A glutamine on a strand of the target, a TonB C-terminal domain-containing protein from Myxococcota, lay at the centre of the site occupied by a nanobody. All structures were computed rather than measured, as was every verdict on whether a substitution strengthened, weakened or maintained binding.

Target sequence: MKKTALLTASLALASLVGCAYRSPEMYRDDTTKVLETKQNDIRACYDDVLKGTPGAGGTVTVKFEIETENGKIQNVIVDKPSSTAPDAVGECVKKNIEGLAINPPDKRLGQATYVYQFSVPASPGAAPKS

Starting nanobody: QVQLVESGGGLVQPGGSLRLSCAASGFTFEDVFMTWVRQAPGKGPEWIAVINGNHARFRTDSTKGRFTISRDNAKNTLYLQMTSLKPEDTALYYCAKQGDMGPVEDGDYRGPGTQVTVSS

The predicted pose of the binder on its target:
Amino acid sequence: MKKTALLTASLALASLVGCAYRSPEMYRDDTTKVLETKQNDIRACYDDVLKGTPGAGGTVTVKFEIETENGKIQNVIVDKPSSTAPDAVGECVKKNIEGLAINPPDKRLGQATYVYQFSVPASPGAAPKS
Amino acid sequence: QVQLVESGGGLVQPGGSLRLSCAASGFTFEDVFMTWVRQAPGKGPEWIAVINGNHARFRTDSTKGRFTISRDNAKNTLYLQMTSLKPEDTALYYCAKQGDMGPVEDGDYRGPGTQVTVSS
Repeated sequence: MKKTALLTASLALASLVGCAYRSPEMYRDDTTKVLETKQNDIRACYDDVLKGTPGAGGTVTVKFEIETENGKIQNVIVDKPSSTAPDAVGECVKKNIEGLAINPPDKRLGQATYVYQFSVPASPGAAPKS
Repeated sequence: QVQLVESGGGLVQPGGSLRLSCAASGFTFEDVFMTWVRQAPGKGPEWIAVINGNHARFRTDSTKGRFTISRDNAKNTLYLQMTSLKPEDTALYYCAKQGDMGPVEDGDYRGPGTQVTVSS
């Protein structure tokens, strides 16, 4: 059923912590926390897009690298084939997350794929978009 | 099951060219970062290039000027075109599938590799 045994396998990997590097799980957790710091800014940018393009919405898949020297998110690419939102929404994500940094930096170059979902607000009584 | 099988290695003279292929199966190939990594005898693994969608990044300017990474999503195949090969390029070359996040050298799966030997 649910694999609580997977947690024990993860603990076995954690017992190898004497090696100085993040696991994929630690990378995801730290990167996600950093991305979340821009959640409100991305939402504000999206709201501005909606003023010019009512009905803009969908998903934005971004792919990026995490540098070794300073932990910065760089080379952010909106993956068009796996994104359904208009380009302007993808640009909202890109401009707000590029340059964010994980702390401390990891000693190895990281890579990430992350998906944002943007729901189009309806008329009054719209889904709790905020 | 995830499978990565490299091919195209061999013995080549300095200045020569090789095209490495990495045939992939068992996952949605177009959704992931793919990486070429090499390991010379007595040395640790060294990432060479990573491909992120249609964007490639090389570890050094030297390999960027001589190597090209590409992917054919219809054939689930990753490529490394190598030109102007030098003796220091001698290594076991393997491809790696990346997970959603993590260091590029470790990947969450890698193939057995193909040997490239550059020698007079």

Numbering was sequential along each chain, without an antibody scheme. The nanobody's CDR3 ran alongside that glutamine, Q111, pairing backbone to backbone with target L109, Q111 and T113, while CDR1 and CDR2 met the target strand from K63 to E65. Each design carried substitutions in the template, the best nanobody up to that point.

Design 1, H to T at position 55 and D to K at position 100, was predicted to bind worse than the starting template. H55 in CDR2 had only grazed the target, whereas D100 in CDR3 had formed a salt bridge with target R28 and a backbone hydrogen bond with target T113. The variant could not be placed reliably, but a lysine near R28 may have been repelled.

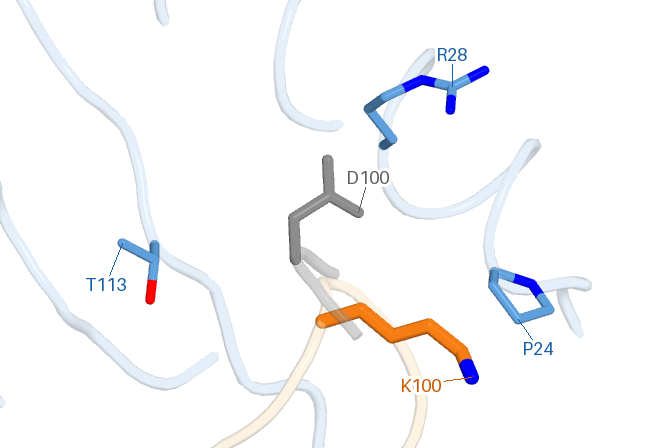
D to K at position 100, with the old side chain gray, the new one orange, and target P24, R28 and T113 blue. Each close-up shows one of several predicted models, with close polar atoms joined by dashes; only those that persist from model to model count as bonds in the text.

In design 2, M to G at position 101 and D to Y at position 106 lowered computed binding. In CDR3, M101 had rested against target R28, T31, A112 and Y114, and D106 had paired with target R108. No dependable pose emerged; lost packing, lost charge or both could have been responsible.

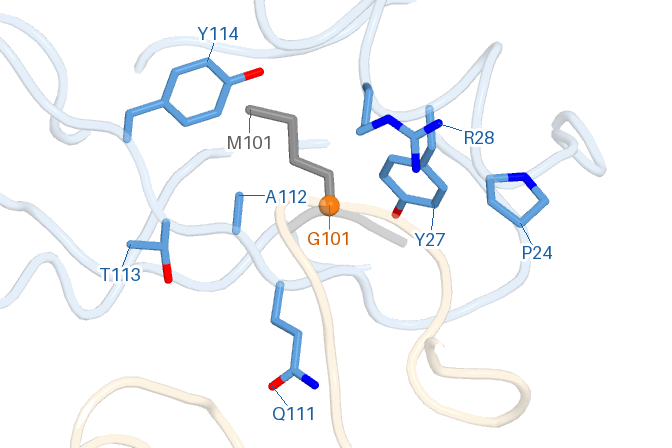
M to G at position 101, with target R28, A112 and Y114.

Design 3 combined G to K at position 53 with G to S at position 102 and was predicted to bind worse. G53 in CDR2 had lacked a stable contact, while G102 in CDR3 had hydrogen-bonded to the backbone of target Q111. The new pose was uncertain, though either loop may have needed glycine's small size or conformational freedom.

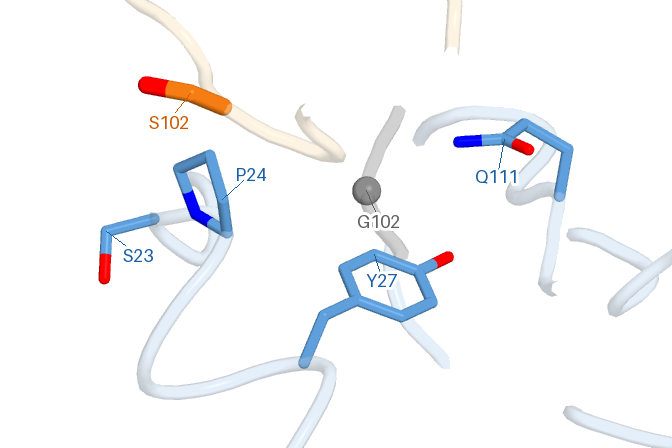
G to S at position 102, overlaid on the template's pose beside target P24, Y27 and Q111.

With N to T at position 52 and E to I at position 105, computed binding went down in design 4. N52 in CDR2 had lain against target K63, and E105 in CDR3 against target R108. Isoleucine plausibly suited the arginine less than glutamate did, but no trustworthy pose was available to check this.

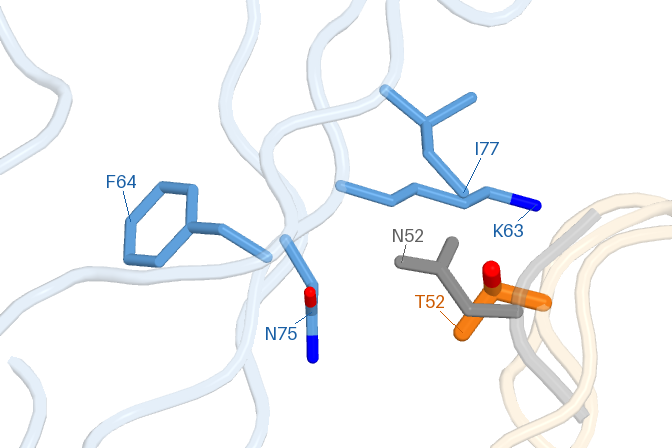
N to T at position 52, overlaid on the template's pose beside target K63, N75 and I77.

Design 5, E to S at position 30 and D to N at position 31, was predicted to bind far better and became the template. Both acidic CDR1 residues had merely brushed target K63. Afterwards S30 held no stable contact, while N31 hydrogen-bonded to K63 through its backbone. The neutral pair may have let the loop settle more favorably, although the two contributions were not separated.

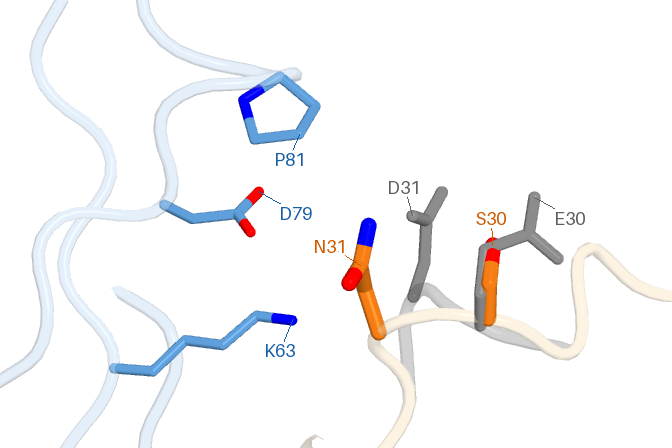
E to S at position 30 and D to N at position 31, with the old binder overlaid on the new pose near target K63, D79 and P81.

Computed binding fell sharply in design 6, which carried G to D at position 99 and V to L at position 104. In CDR3, the G99 backbone had bonded to target Q111, and V104 had paired with the target L109 backbone while touching L109 and Q111. The variant's placement was unresolved; extra bulk or charge may have disturbed this close fit.

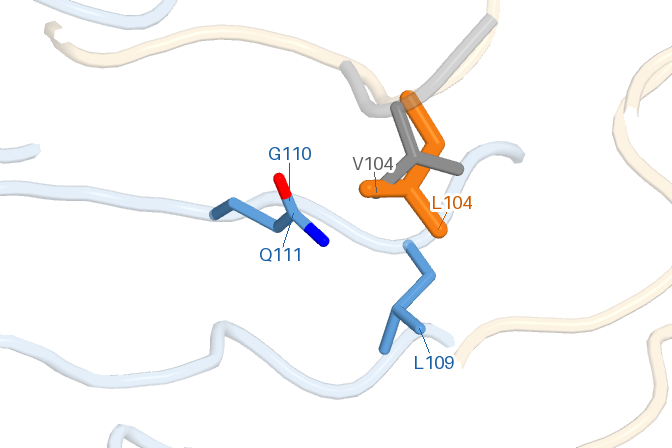
V to L at position 104, with target L109, G110 and Q111.

Design 7 paired M to G at position 101 with G to Y at position 107 and was predicted to bind worse. G101 offered a backbone hydrogen bond to target R28 in place of methionine's broad packing, and CDR3 position 107 made no lasting contact in either form. Binder F33 gained contact with target A112, but G99 lost its bond to target Q111 and V104 its packing against target L109, suggesting a loosened loop.

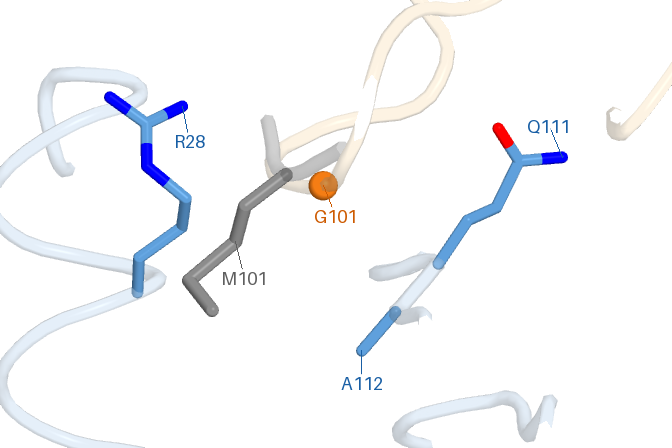
M to G at position 101, with the old binder overlaid on the new pose near target R28, Q111 and A112.

In design 8, R to S at position 57 and G to Y at position 102 sent computed binding far down. R57 in CDR2 had formed salt bridges with target E65 and E67 and leaned on target L109. No reliable pose was obtained, but serine could not supply that charge, and tyrosine may have crowded the backbone pairing of position 102 with target Q111.

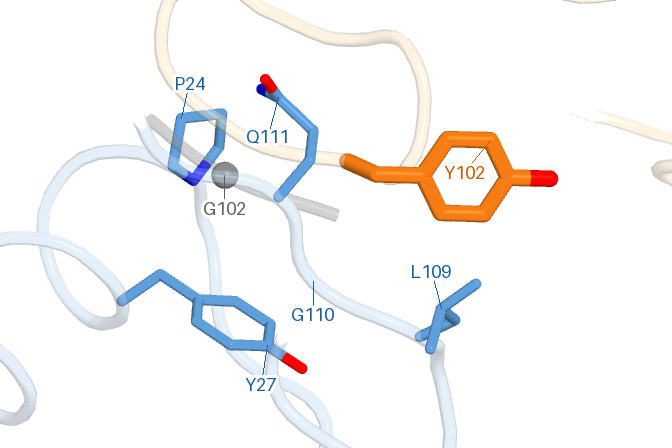
G to Y at position 102, overlaid on the template's pose beside target P24, Y27 and Q111.

Design 9, N to K at position 52 and M to L at position 101, was predicted to bind much worse. Binder N52 had lightly touched target K63 and I77, so lysine may have brought like charges together. Branched leucine might also have fitted poorly where methionine met target R28 and Y114. The pose was too uncertain to distinguish these explanations.

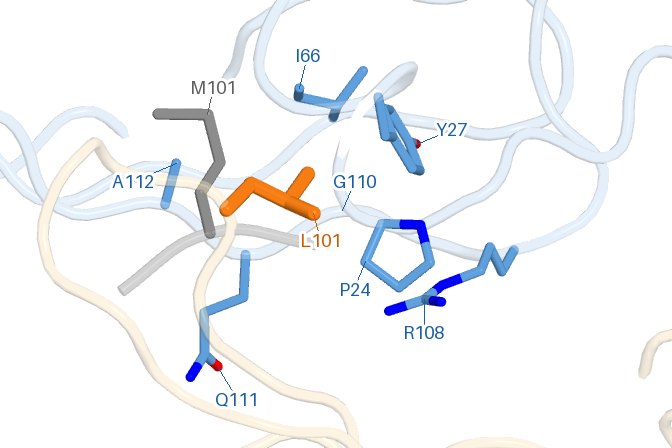
M to L at position 101, with target P24, Y27, Q111 and A112.

F to V at position 33 and N to G at position 52 greatly reduced computed binding in design 10. F33 in CDR1 had spanned target K63, F64, E65 and Q111, with binder N52 marginally involved nearby. Shrinking both probably left these strands poorly covered, though the variant had no convincing pose.

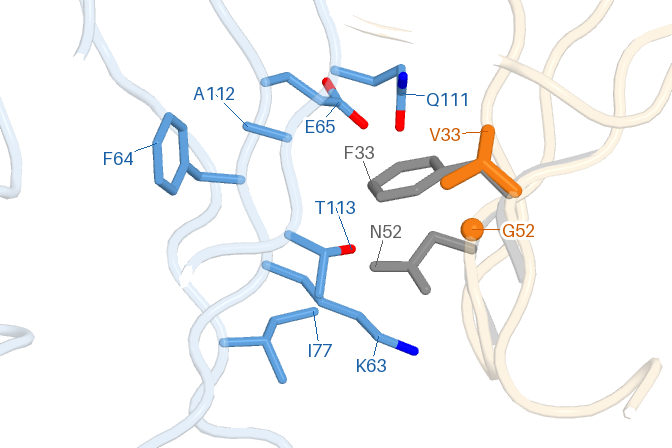
F to V at position 33 and N to G at position 52, overlaid on the template's pose beside target K63, F64, E65 and Q111.

With G to P at position 99 and M to F at position 101, computed binding went up, and design 11 became the template. P99 kept the backbone bond to target Q111, while F101 retained methionine's partners and added target Y27. Binder N52 also gained hydrogen bonds to target K63 and packing against target I77. A stiffer loop, the broader aromatic side chain or both may have helped.

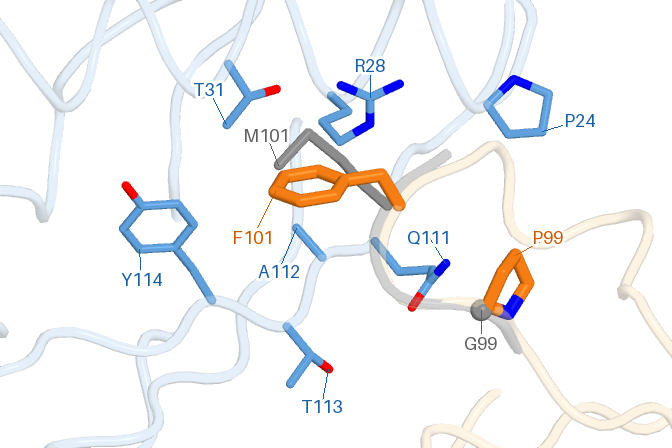
G to P at position 99 and M to F at position 101, with the old binder overlaid on the new pose near target R28, Q111 and Y114.

Design 12, D to P at position 100 and F to H at position 101, was predicted to bind better and replaced the template. P100 preserved the backbone bond to target T113; the aspartate had by then no salt bridge to lose. H101 gave up target Y27, T31 and A112, stayed against R28 and Y114, and hydrogen-bonded to S130 and the T113 backbone. Binder P103 reached target P24, while N52 lost a bond to target K63. Added rigidity and polar contacts may have outweighed the lost packing.

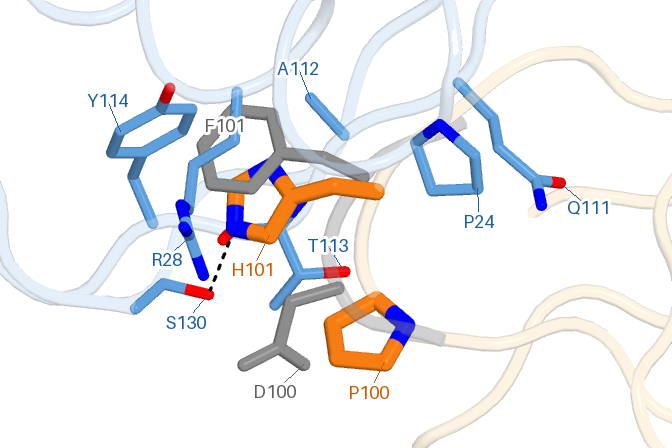
D to P at position 100 and F to H at position 101, with target R28, T113, Y114 and S130.

In design 13, F to Y at position 33 and D to I at position 106 lowered computed binding steeply. Y33 hydrogen-bonded to the backbones of target F64 and A112 but no longer packed against F64 or E65. I106 lost the salt bridge to target R108 and found no stable replacement. The new bonds apparently did not repay these losses.

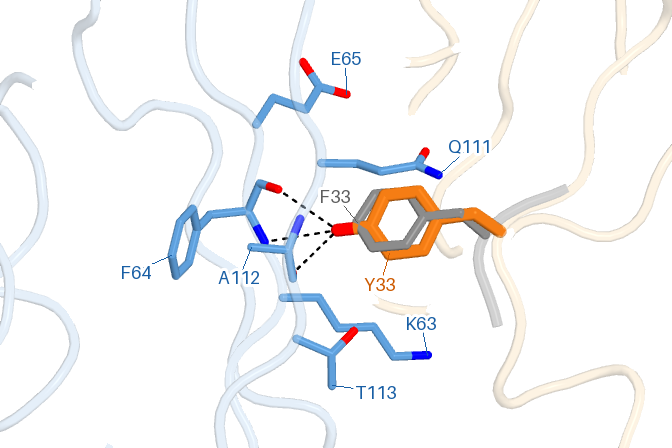
F to Y at position 33, with target K63, F64, Q111 and A112.

Design 14 carried R to G at position 57 and P to E at position 99 and was predicted to bind far worse. It removed the charged partner of target E65 and E67, along with the proline whose backbone had bonded to target Q111. Without a credible pose, lost attraction and a more flexible CDR3 both remained possible causes.

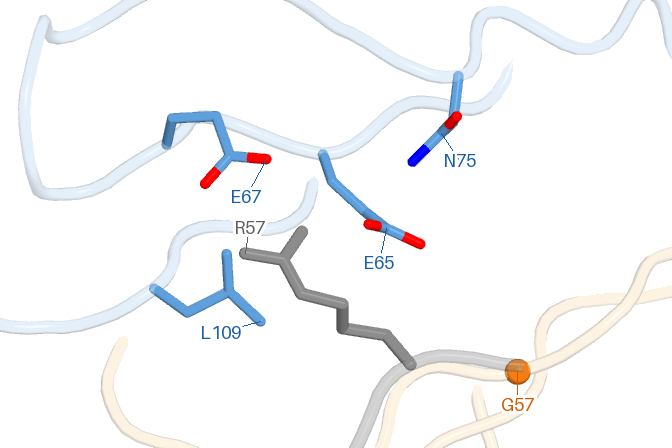
R to G at position 57, overlaid on the template's pose beside target E65, E67 and L109.

F to E at position 33 and D to A at position 106 produced a large drop in computed binding for design 15. Its geometry could not be established. An acid had replaced the ring beside target E65, possibly causing repulsion, and alanine could not sustain the salt bridge to target R108.

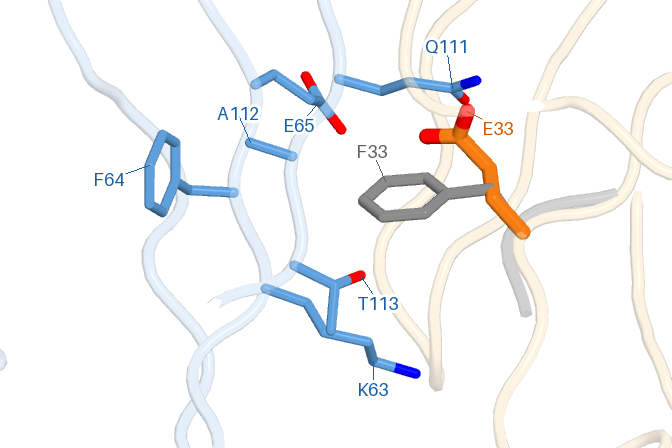
F to E at position 33, overlaid on the template's pose beside target K63, F64, E65 and Q111.

Design 16, F to V at position 33 and H to F at position 101, was predicted to bind much worse. V33 touched only target Q111, while F101 exchanged histidine's hydrogen bonds for wider packing. Binder N31 gained a backbone bond to target K63, and N52 lost contact with target I77. Because F101 had been tolerated in design 11, the missing ring at position 33 was the likelier main cause.

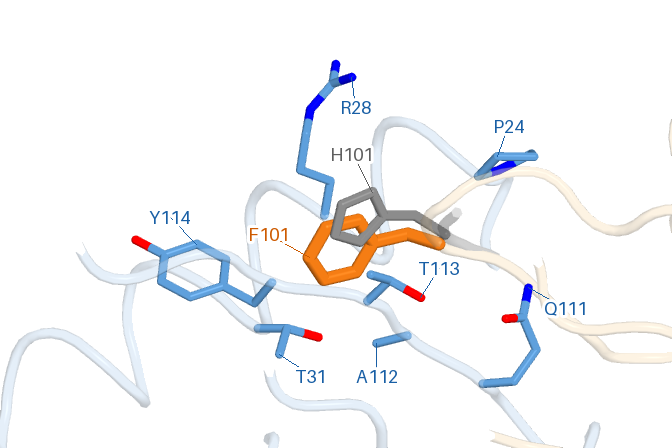
H to F at position 101, with target R28, T31, T113 and Y114.

With V to A at position 50 and P to R at position 103, computed binding went far down in design 17. V50 in CDR2 had scarcely reached target L109, whereas P103 in CDR3 had nestled against target P24, Y27 and R108. The pose was unreliable, but a long cationic side chain may have been ill suited to this space beside R108.

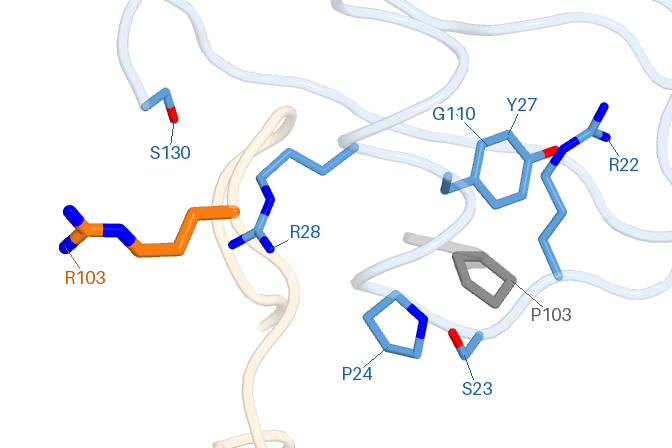
P to R at position 103, overlaid on the template's pose beside target R22, P24, Y27 and R28.

Design 12 ranked best overall and was predicted to bind far better than the start, with moderate confidence in its modelled interface. It carried forward S30, N31, P99, P100 and H101.

Final nanobody: QVQLVESGGGLVQPGGSLRLSCAASGFTFSNVFMTWVRQAPGKGPEWIAVINGNHARFRTDSTKGRFTISRDNAKNTLYLQMTSLKPEDTALYYCAKQPPHGPVEDGDYRGPGTQVTVSS

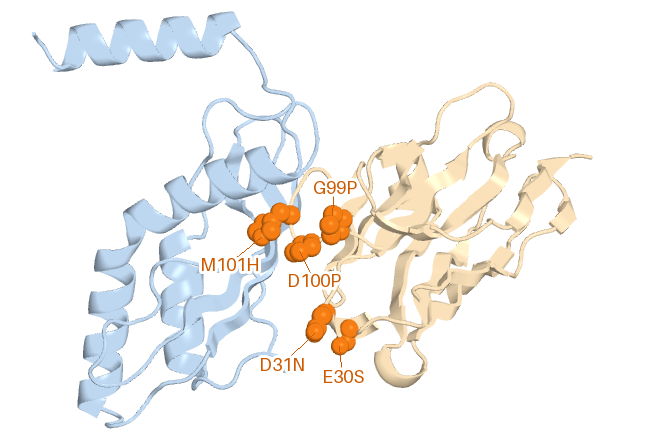
The whole final complex, with the target pale blue, the binder pale orange and the side chains that differ from the start as orange spheres.

The predictions favored a CDR3 that paired its backbone with target L109, Q111 and T113, using prolines at 99, 100 and 103, glycine at 102 and valine at 104. At binder position 101 they favored a ring against target R28 and Y114, with hydrogen-bonding histidine in the best design. Around this loop, they preferred neutral polar residues at 30 and 31, phenylalanine at 33 across the target strands, and asparagine at 52 beside target K63. Complementary charges completed the interface: binder R57 faced target E65 and E67, and binder E105 and D106 faced target R108. Computed binding was lower in designs that replaced F33, removed those charges, enlarged positions 102 to 104, or placed an acid at 99, glycine at 101, or lysine at 52 or 100. Since substitutions were always made in pairs, each single-position preference remained an inference.